The target is 7-carboxy-7-deazaguanine synthase from an Acidobacteriota bacterium, possibly a single domain of it.

Target sequence: MLDDLLAEVRHRLGPPRPGPCAPFVELTGGEPLAHPDAPALLRALLDLGYEVALETAGSHDLAPVPREVVKIVDRKTPGSGEAHRWLESNLEYLVPGQDELKFVLCDAEDYDWARAWCAERRIWERVDVLFSPVWGRLDPAWLARRVVDDGLPVRFQLQLHKLIWGAEARGV

Starting minibinder: MSLILRERLQTISAKDLSPEQKALLRLVARVHARYPPKPPKPGSSQDYVWINEDGEIEIDFRTKADEIEV

Co-folded model of the target and the binder:
Amino acid sequence: MLDDLLAEVRHRLGPPRPGPCAPFVELTGGEPLAHPDAPALLRALLDLGYEVALETAGSHDLAPVPREVVKIVDRKTPGSGEAHRWLESNLEYLVPGQDELKFVLCDAEDYDWARAWCAERRIWERVDVLFSPVWGRLDPAWLARRVVDDGLPVRFQLQLHKLIWGAEARGV
Amino acid sequence: MSLILRERLQTISAKDLSPEQKALLRLVARVHARYPPKPPKPGSSQDYVWINEDGEIEIDFRTKADEIEV
């Protein structure tokens, strides 16, 4: 079972190799940490030599996640209706220079909330913080303008692959 | 849950974007220029958008995706 999955990963992605363009594997979808086998799968992929990333809402304890996994943590906003699921203790597991804290913003209220949330914790002094608009709800130009005008130490992210290659772009 | 199999693409030039899309990307480049360049880690979700010496928009972003449901 696990061996068959790892063999399929290697077949489709090719062998692991070093470098900034190295192939990598991302675990995502339906909150991966709700699955008890997720930490073991992440470890197995690392043991094969791949770079490994995890996308998670931070609603489950990060402690069992191997430290070497790049953690892309989606801090759900009030506009999403899921802000209450956050486990604050997960902040201690974020690795500077490796992990990322992402806010996907529904509106100007989410922007103000996320700005205040980050400022209160000075989290953007510890890890990279990314602001992205909810596609179709928040004008991306408005958001980018606010980040520039307010001088926030955050990155602005779009789904650039969708912009360049249309709706079928991989990586969403 | 799914495994997404990715490569980080090398720098590419935007070619078929509308003037509105290019204007947005120039604004993104201004945001990105405020941070020190970082070597990309393969697993990072961060994109890099900048304006090159010729005034053209260049992009380094992750993905060439395949998916395995697990």

Every structure and binding outcome here is a computer prediction, with nothing measured in the lab.

## Candidate 1: positions 25, 30 and 70

Leu25Val, Arg30Gln and Val70Ala are predicted to make the binder looser than the reference, the best design so far and for now the starting one. Shortening the binder's helical Leu25 removes its contact with target Leu163, while Ala70, at the chain's end, only grazes target Leu5 and Leu41. Gln30 removes a positive charge near target Arg145, but the lost hydrophobic contact may outweigh that relief.

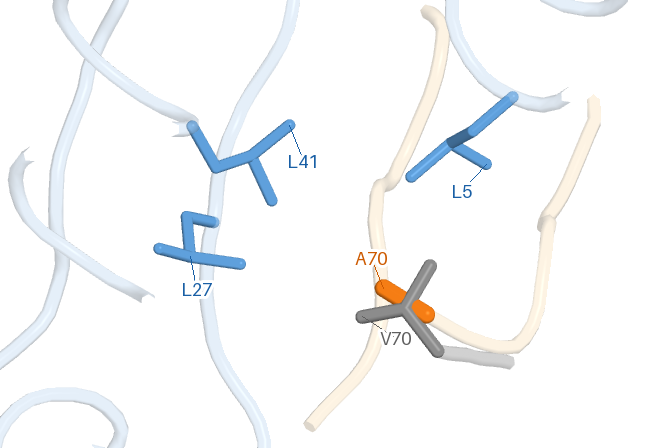
Val70Ala near target Leu5, Leu27 and Leu41, with the old side chain gray, the new one orange and target residues blue. These views use one predicted model apiece and draw its polar contacts as dashes; the text goes by what most predictions agree on, which may be fewer bonds.

## Candidate 2: positions 3 and 68

With Leu3Tyr and Ile68Tyr, predicted binding comes out weaker than for the reference. In the binder's first strand, Tyr3 keeps target Leu5 and Val25 but trades Leu27 for Val9. In the third strand, Tyr68 hydrogen-bonds to target Arg12 but gives up Glu8 and Val9. The binder's Arg6 also loses its salt bridge to target Glu26, so the larger rings may be unsettling their neighbors.

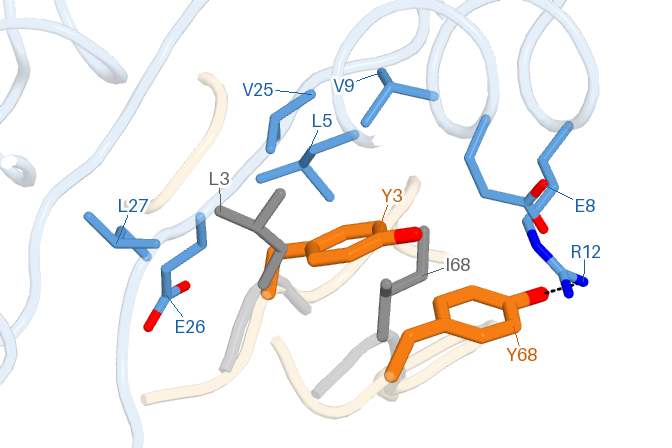
Leu3Tyr and Ile68Tyr with target Leu5, Val9, Arg12, Val25 and Leu27.

## Candidate 3: positions 35 and 59

Consider Tyr35Ala and Ile59Pro: predicted affinity falls far below the reference's. In the reference, the binder's loop residue Tyr35 hydrogen-bonds to the backbone of target Leu152 and Val154, and its Ile59 touches target Ile164. The candidate has no reliably modelled placement. Alanine has no side-chain hydrogen bonding and proline tends to disrupt strands, so either could be responsible.

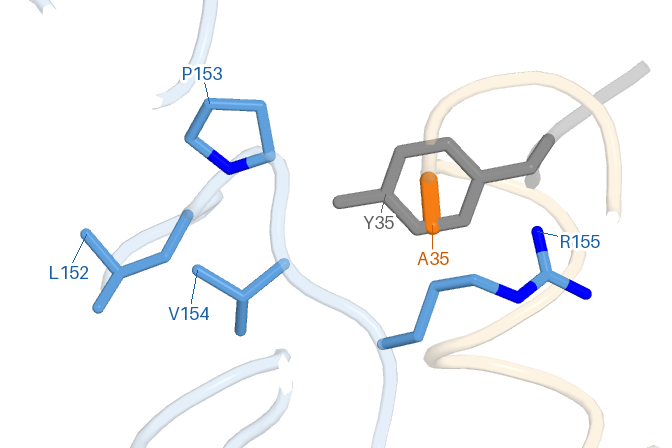
Tyr35Ala with target Leu152, Pro153, Val154 and Arg155.

## Candidate 4: positions 30 and 35

Arg30Ile with Tyr35Asn is predicted to bind more tightly than the reference. On the binder's helix, Ile30 replaces a likely repulsion from target Arg145 with hydrophobic contact to Val148. The binder's Asn35 preserves the hydrogen bonds to target Leu152 and Val154, so these need no aromatic ring. Neither substitution is tested alone, and both carry forward into the new reference.

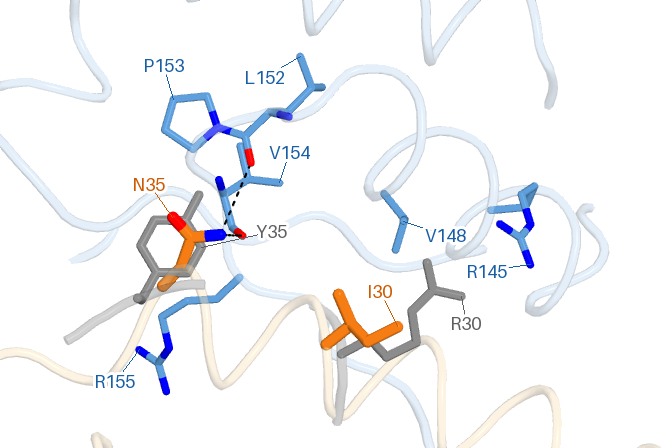
Arg30Ile and Tyr35Asn with target Arg145, Val148, Leu152 and Val154.

## Candidate 5: positions 6 and 41

With Arg6Tyr and Lys41Arg, computed binding is about equal to that of the reference, which stays. The binder's Tyr6 keeps the backbone pairing with target Phe24 and lies against Glu26 instead of forming a salt bridge. Its loop residue Arg41 loses lysine's salt bridges to target Glu100 and Asp128. These charge pairs may contribute little, or the new ring contact may offset their loss.

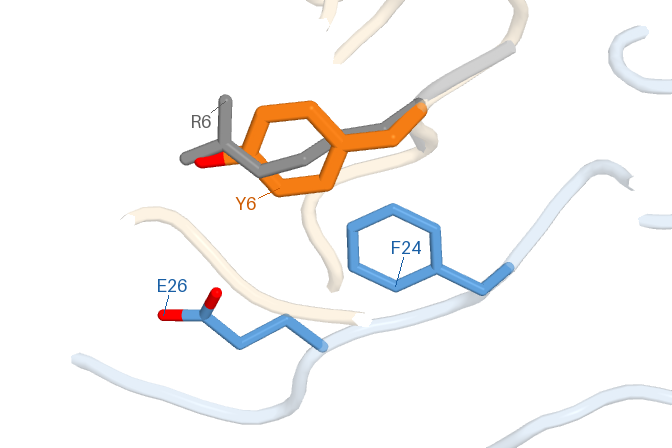
Arg6Tyr with target Phe24 and Glu26.

## Candidate 6: positions 27 and 28

Take Leu27Phe and Val28Ala, which lower predicted affinity sharply from the reference. Both helix positions keep their target partners: Ala144 and Arg145 for residue 27, Phe156 for residue 28. The contacts therefore don't explain the drop, although a bulkier side chain beside a smaller one could fit the same surface less snugly.

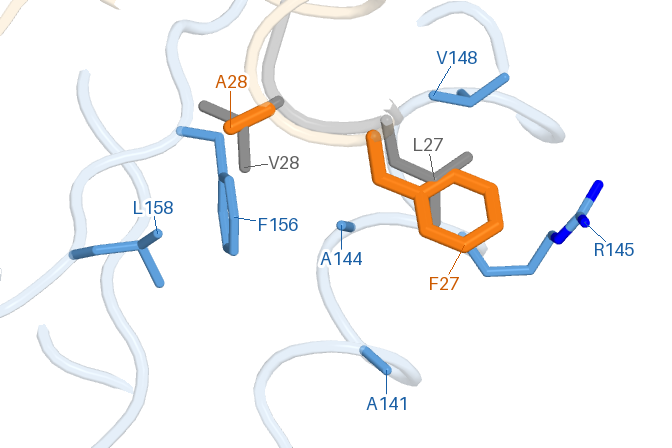
Leu27Phe and Val28Ala with target Ala144, Arg145 and Phe156.

## Candidate 7: positions 34 and 66

Arg34Gly and Asp66Tyr are expected to leave the binder far looser than the reference. Glycine removes the binder's hydrogen bond to the backbone of target Val148 and may destabilize the end of the helix. Tyr66 still touches target Arg12 but cannot form aspartate's salt bridge. The binder's neighboring Glu67 and Ile68 also let go of Arg12, suggesting that the third strand loosens.

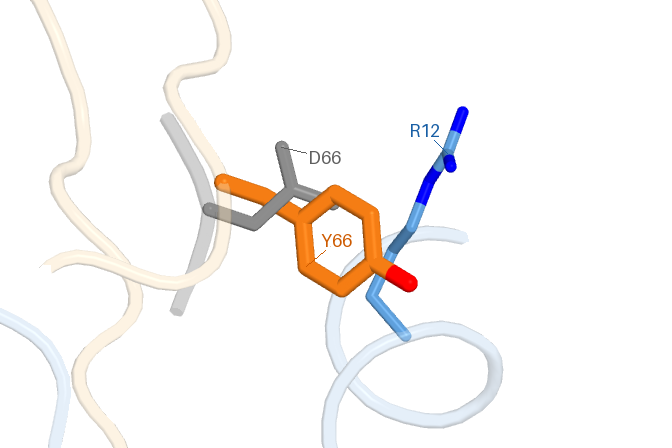
Asp66Tyr with target Arg12.

## Candidate 8: positions 1 and 67

With Met1Trp and Glu67Tyr, modelled binding comes out much weaker than for the reference. The binder's Trp1 keeps methionine's target partners, Leu27, Pro32 and His35, and adds others, including Ala38 and Leu41. Its Tyr67 retains the backbone hydrogen bond to target Arg12, though it drops a negative charge near that arginine. The contacts offer no clear explanation, and touching more residues evidently guarantees nothing.

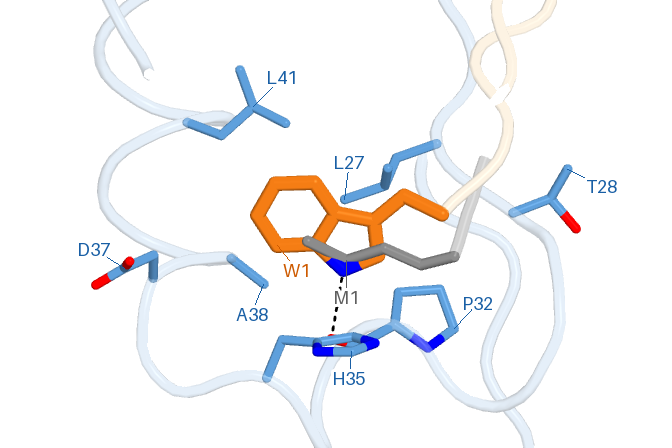
Met1Trp with target Leu27, Pro32, His35, Ala38 and Leu41.

## Candidate 9: positions 3, 7 and 47

Consider Leu3Glu, Glu7Ala and Asp47Glu, for which predicted affinity is far below the reference's. In the reference, binder Leu3 nestles among target Leu5, Val25 and Leu27, binder Glu7 touches target Leu13 and Pro23, and binder Asp47, in the loop, meets target Leu160. The candidate's placement is too uncertain to assign new contacts. A charge in the oily site at position 3 is a plausible but unproven cause.

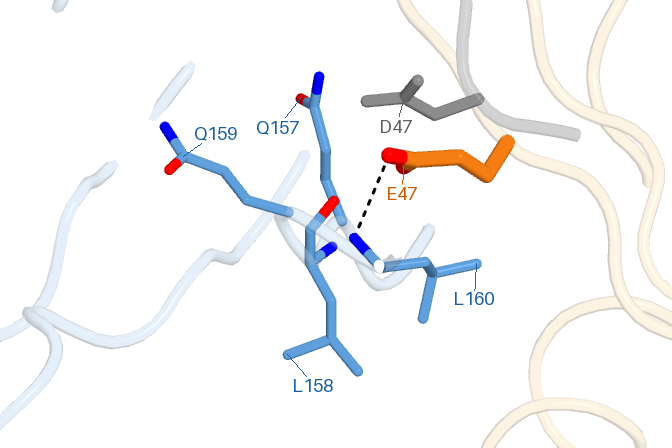
Asp47Glu with target Gln157, Leu158, Gln159 and Leu160.

## Candidate 10: positions 34 and 66

Arg34Met with Asp66Glu is predicted to be much looser than the reference. The binder's Met34 touches target Val148 and Gly151 but loses arginine's hydrogen bond. Its Glu66 keeps the negative charge yet hardly reaches target Arg12, and the Glu67 backbone bond disappears again. Geometry may matter as much as charge here, but positions 34 and 66 only ever change together, so their effects cannot be separated.

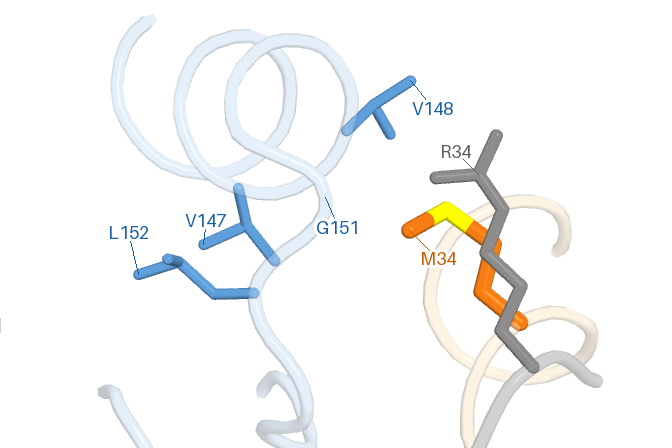
Arg34Met with target Val147, Val148, Gly151 and Leu152.

## Candidate 11: positions 6, 24 and 28

With Arg6Tyr, Leu24Tyr and Val28Tyr, predicted binding comes out far weaker than for the reference. The binder's Tyr6 hydrogen-bonds to target Glu26 and was tolerated in candidate 5, which points toward the helix substitutions. There, Tyr24 loses target Pro140 and Ala141, while Tyr28 reaches beyond Phe156 to Gln157 and Leu160. Binder Ile30 also loses target Val148, suggesting that the rings shift the helix.

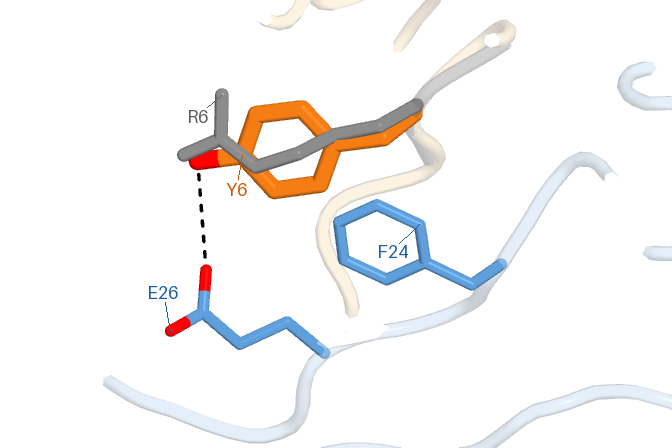
Arg6Tyr with target Phe24 and Glu26.

## Candidate 12: positions 3 and 5

Take Leu3Trp and Leu5Trp: computed affinity drops steeply from the reference. The binder's Trp3 abandons target Leu5, Val25 and Leu27 for Thr28. Its Trp5 loses target Arg12 and Leu13 and only brushes the target strand around Val25. The rings appear too large to sit together where the leucines fit.

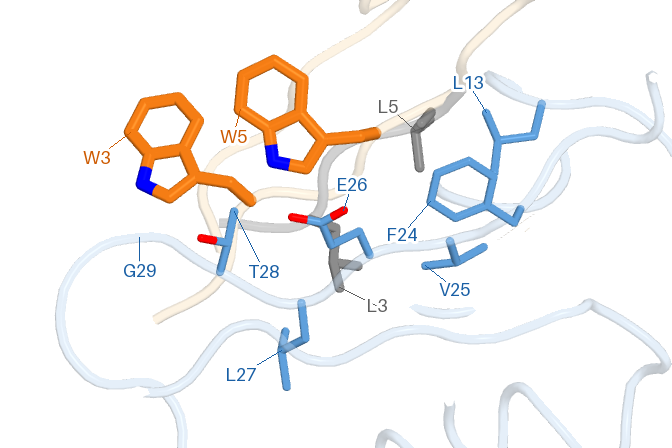
Leu3Trp and Leu5Trp with target Leu13, Val25, Leu27 and Thr28.

## Candidate 13: positions 3 and 31

Leu3Asp and Val31Ser are expected to loosen binding relative to the reference. The binder's Asp3 finds no lasting partner, its Met1 loses its contacts, and the whole binder shifts. On the helix, Ser31 trades valine's contact with target Val147, Arg155 and Phe156 for hydrogen bonds to the backbone of Val154 and Phe156. Those bonds apparently cannot repay the hydrophobic losses across both sites.

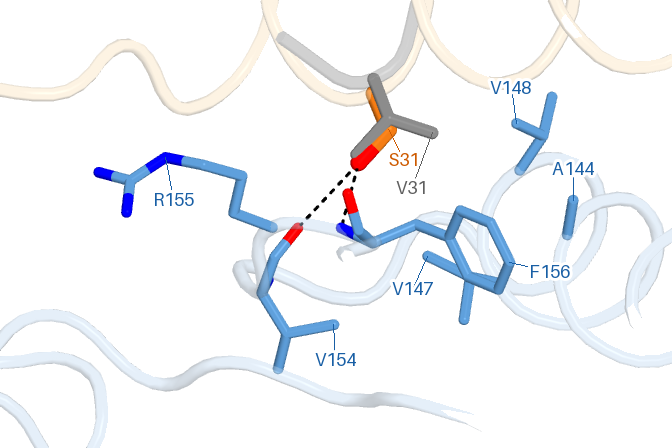
Val31Ser with target Val147, Val154, Arg155 and Phe156.

## Candidate 14: positions 6, 7 and 31

With Arg6Tyr, Glu7Asp and Val31Ile, predicted binding comes out stronger than for the reference. The binder's Ile31 keeps valine's partners and adds target Ala144 and Val148, plausibly filling the site better with one extra carbon. Its Asp7 exchanges contact with target Leu13 and Pro23 for a backbone hydrogen bond to Arg17, and its Tyr6 again rests on target Phe24 and Glu26. No single substitution can claim the gain, and all three enter the new reference.

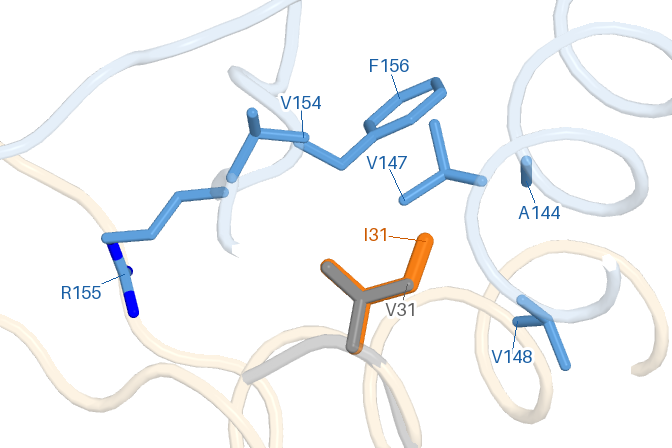
Val31Ile with target Ala144, Val147, Val148, Arg155 and Phe156.

## Candidate 15: positions 7 and 67

Consider Asp7Tyr and Glu67Asn, which lower predicted affinity relative to the reference. The binder's Tyr7 gives up target Arg17 to touch Leu13 and hydrogen-bond to the backbone of Arg12. Its Asn67 loses the backbone bond to that same Arg12. Both substitutions remove negative charge near target arginines, which may contribute.

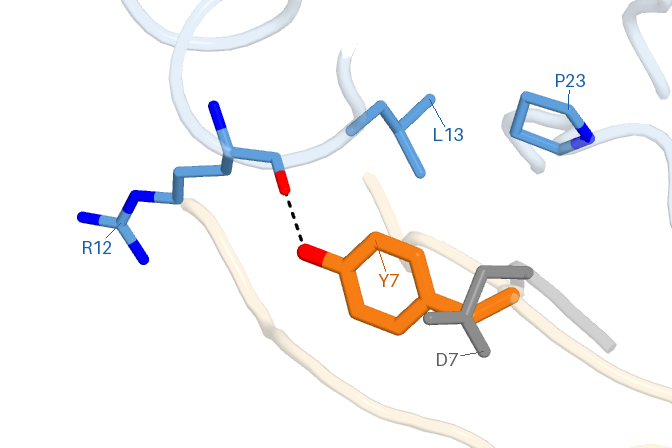
Asp7Tyr with target Arg12, Leu13 and Pro23.

## What this target wants

The best design is candidate 14, carrying Arg6Tyr, Glu7Asp, Arg30Ile, Val31Ile and Tyr35Asn. It has a confidently modelled interface and is predicted to bind far better than the start.

Final minibinder: MSLILYDRLQTISAKDLSPEQKALLRLVAIIHARNPPKPPKPGSSQDYVWINEDGEIEIDFRTKADEIEV

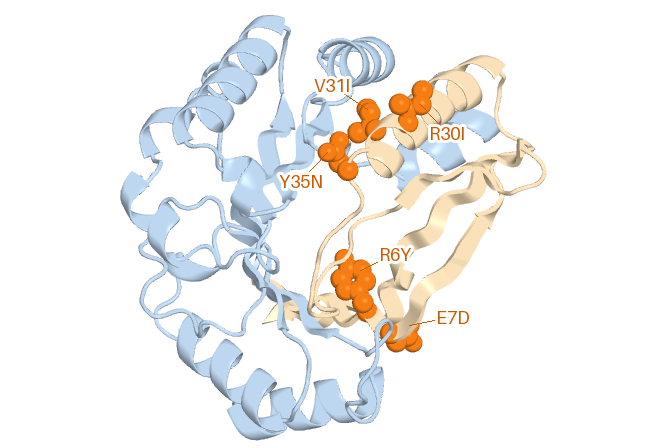
The whole final complex, with the target pale blue, the binder pale orange and side chains that differ from the start as orange spheres.

The predictions favor a first binder strand that pairs with target Phe24, Glu26 and Thr28, with leucines at binder positions 3 and 5. Along the binder's helix, they favor medium-sized aliphatic side chains: leucine at 24, 25 and 27, valine at 28, and isoleucine at 30 and 31, against the target surface around Ala144, Val148, Phe156 and Leu163.

The favored designs also keep hydrogen-bond donors at binder positions 34 and 35 for the target's backbone, and acidic residues at 7, 66 and 67 near target Arg17 and Arg12. Although substitutions always come in groups, the predictions argue against charges at binder position 3, proline in the third strand, and large rings replacing aliphatic side chains that already fit.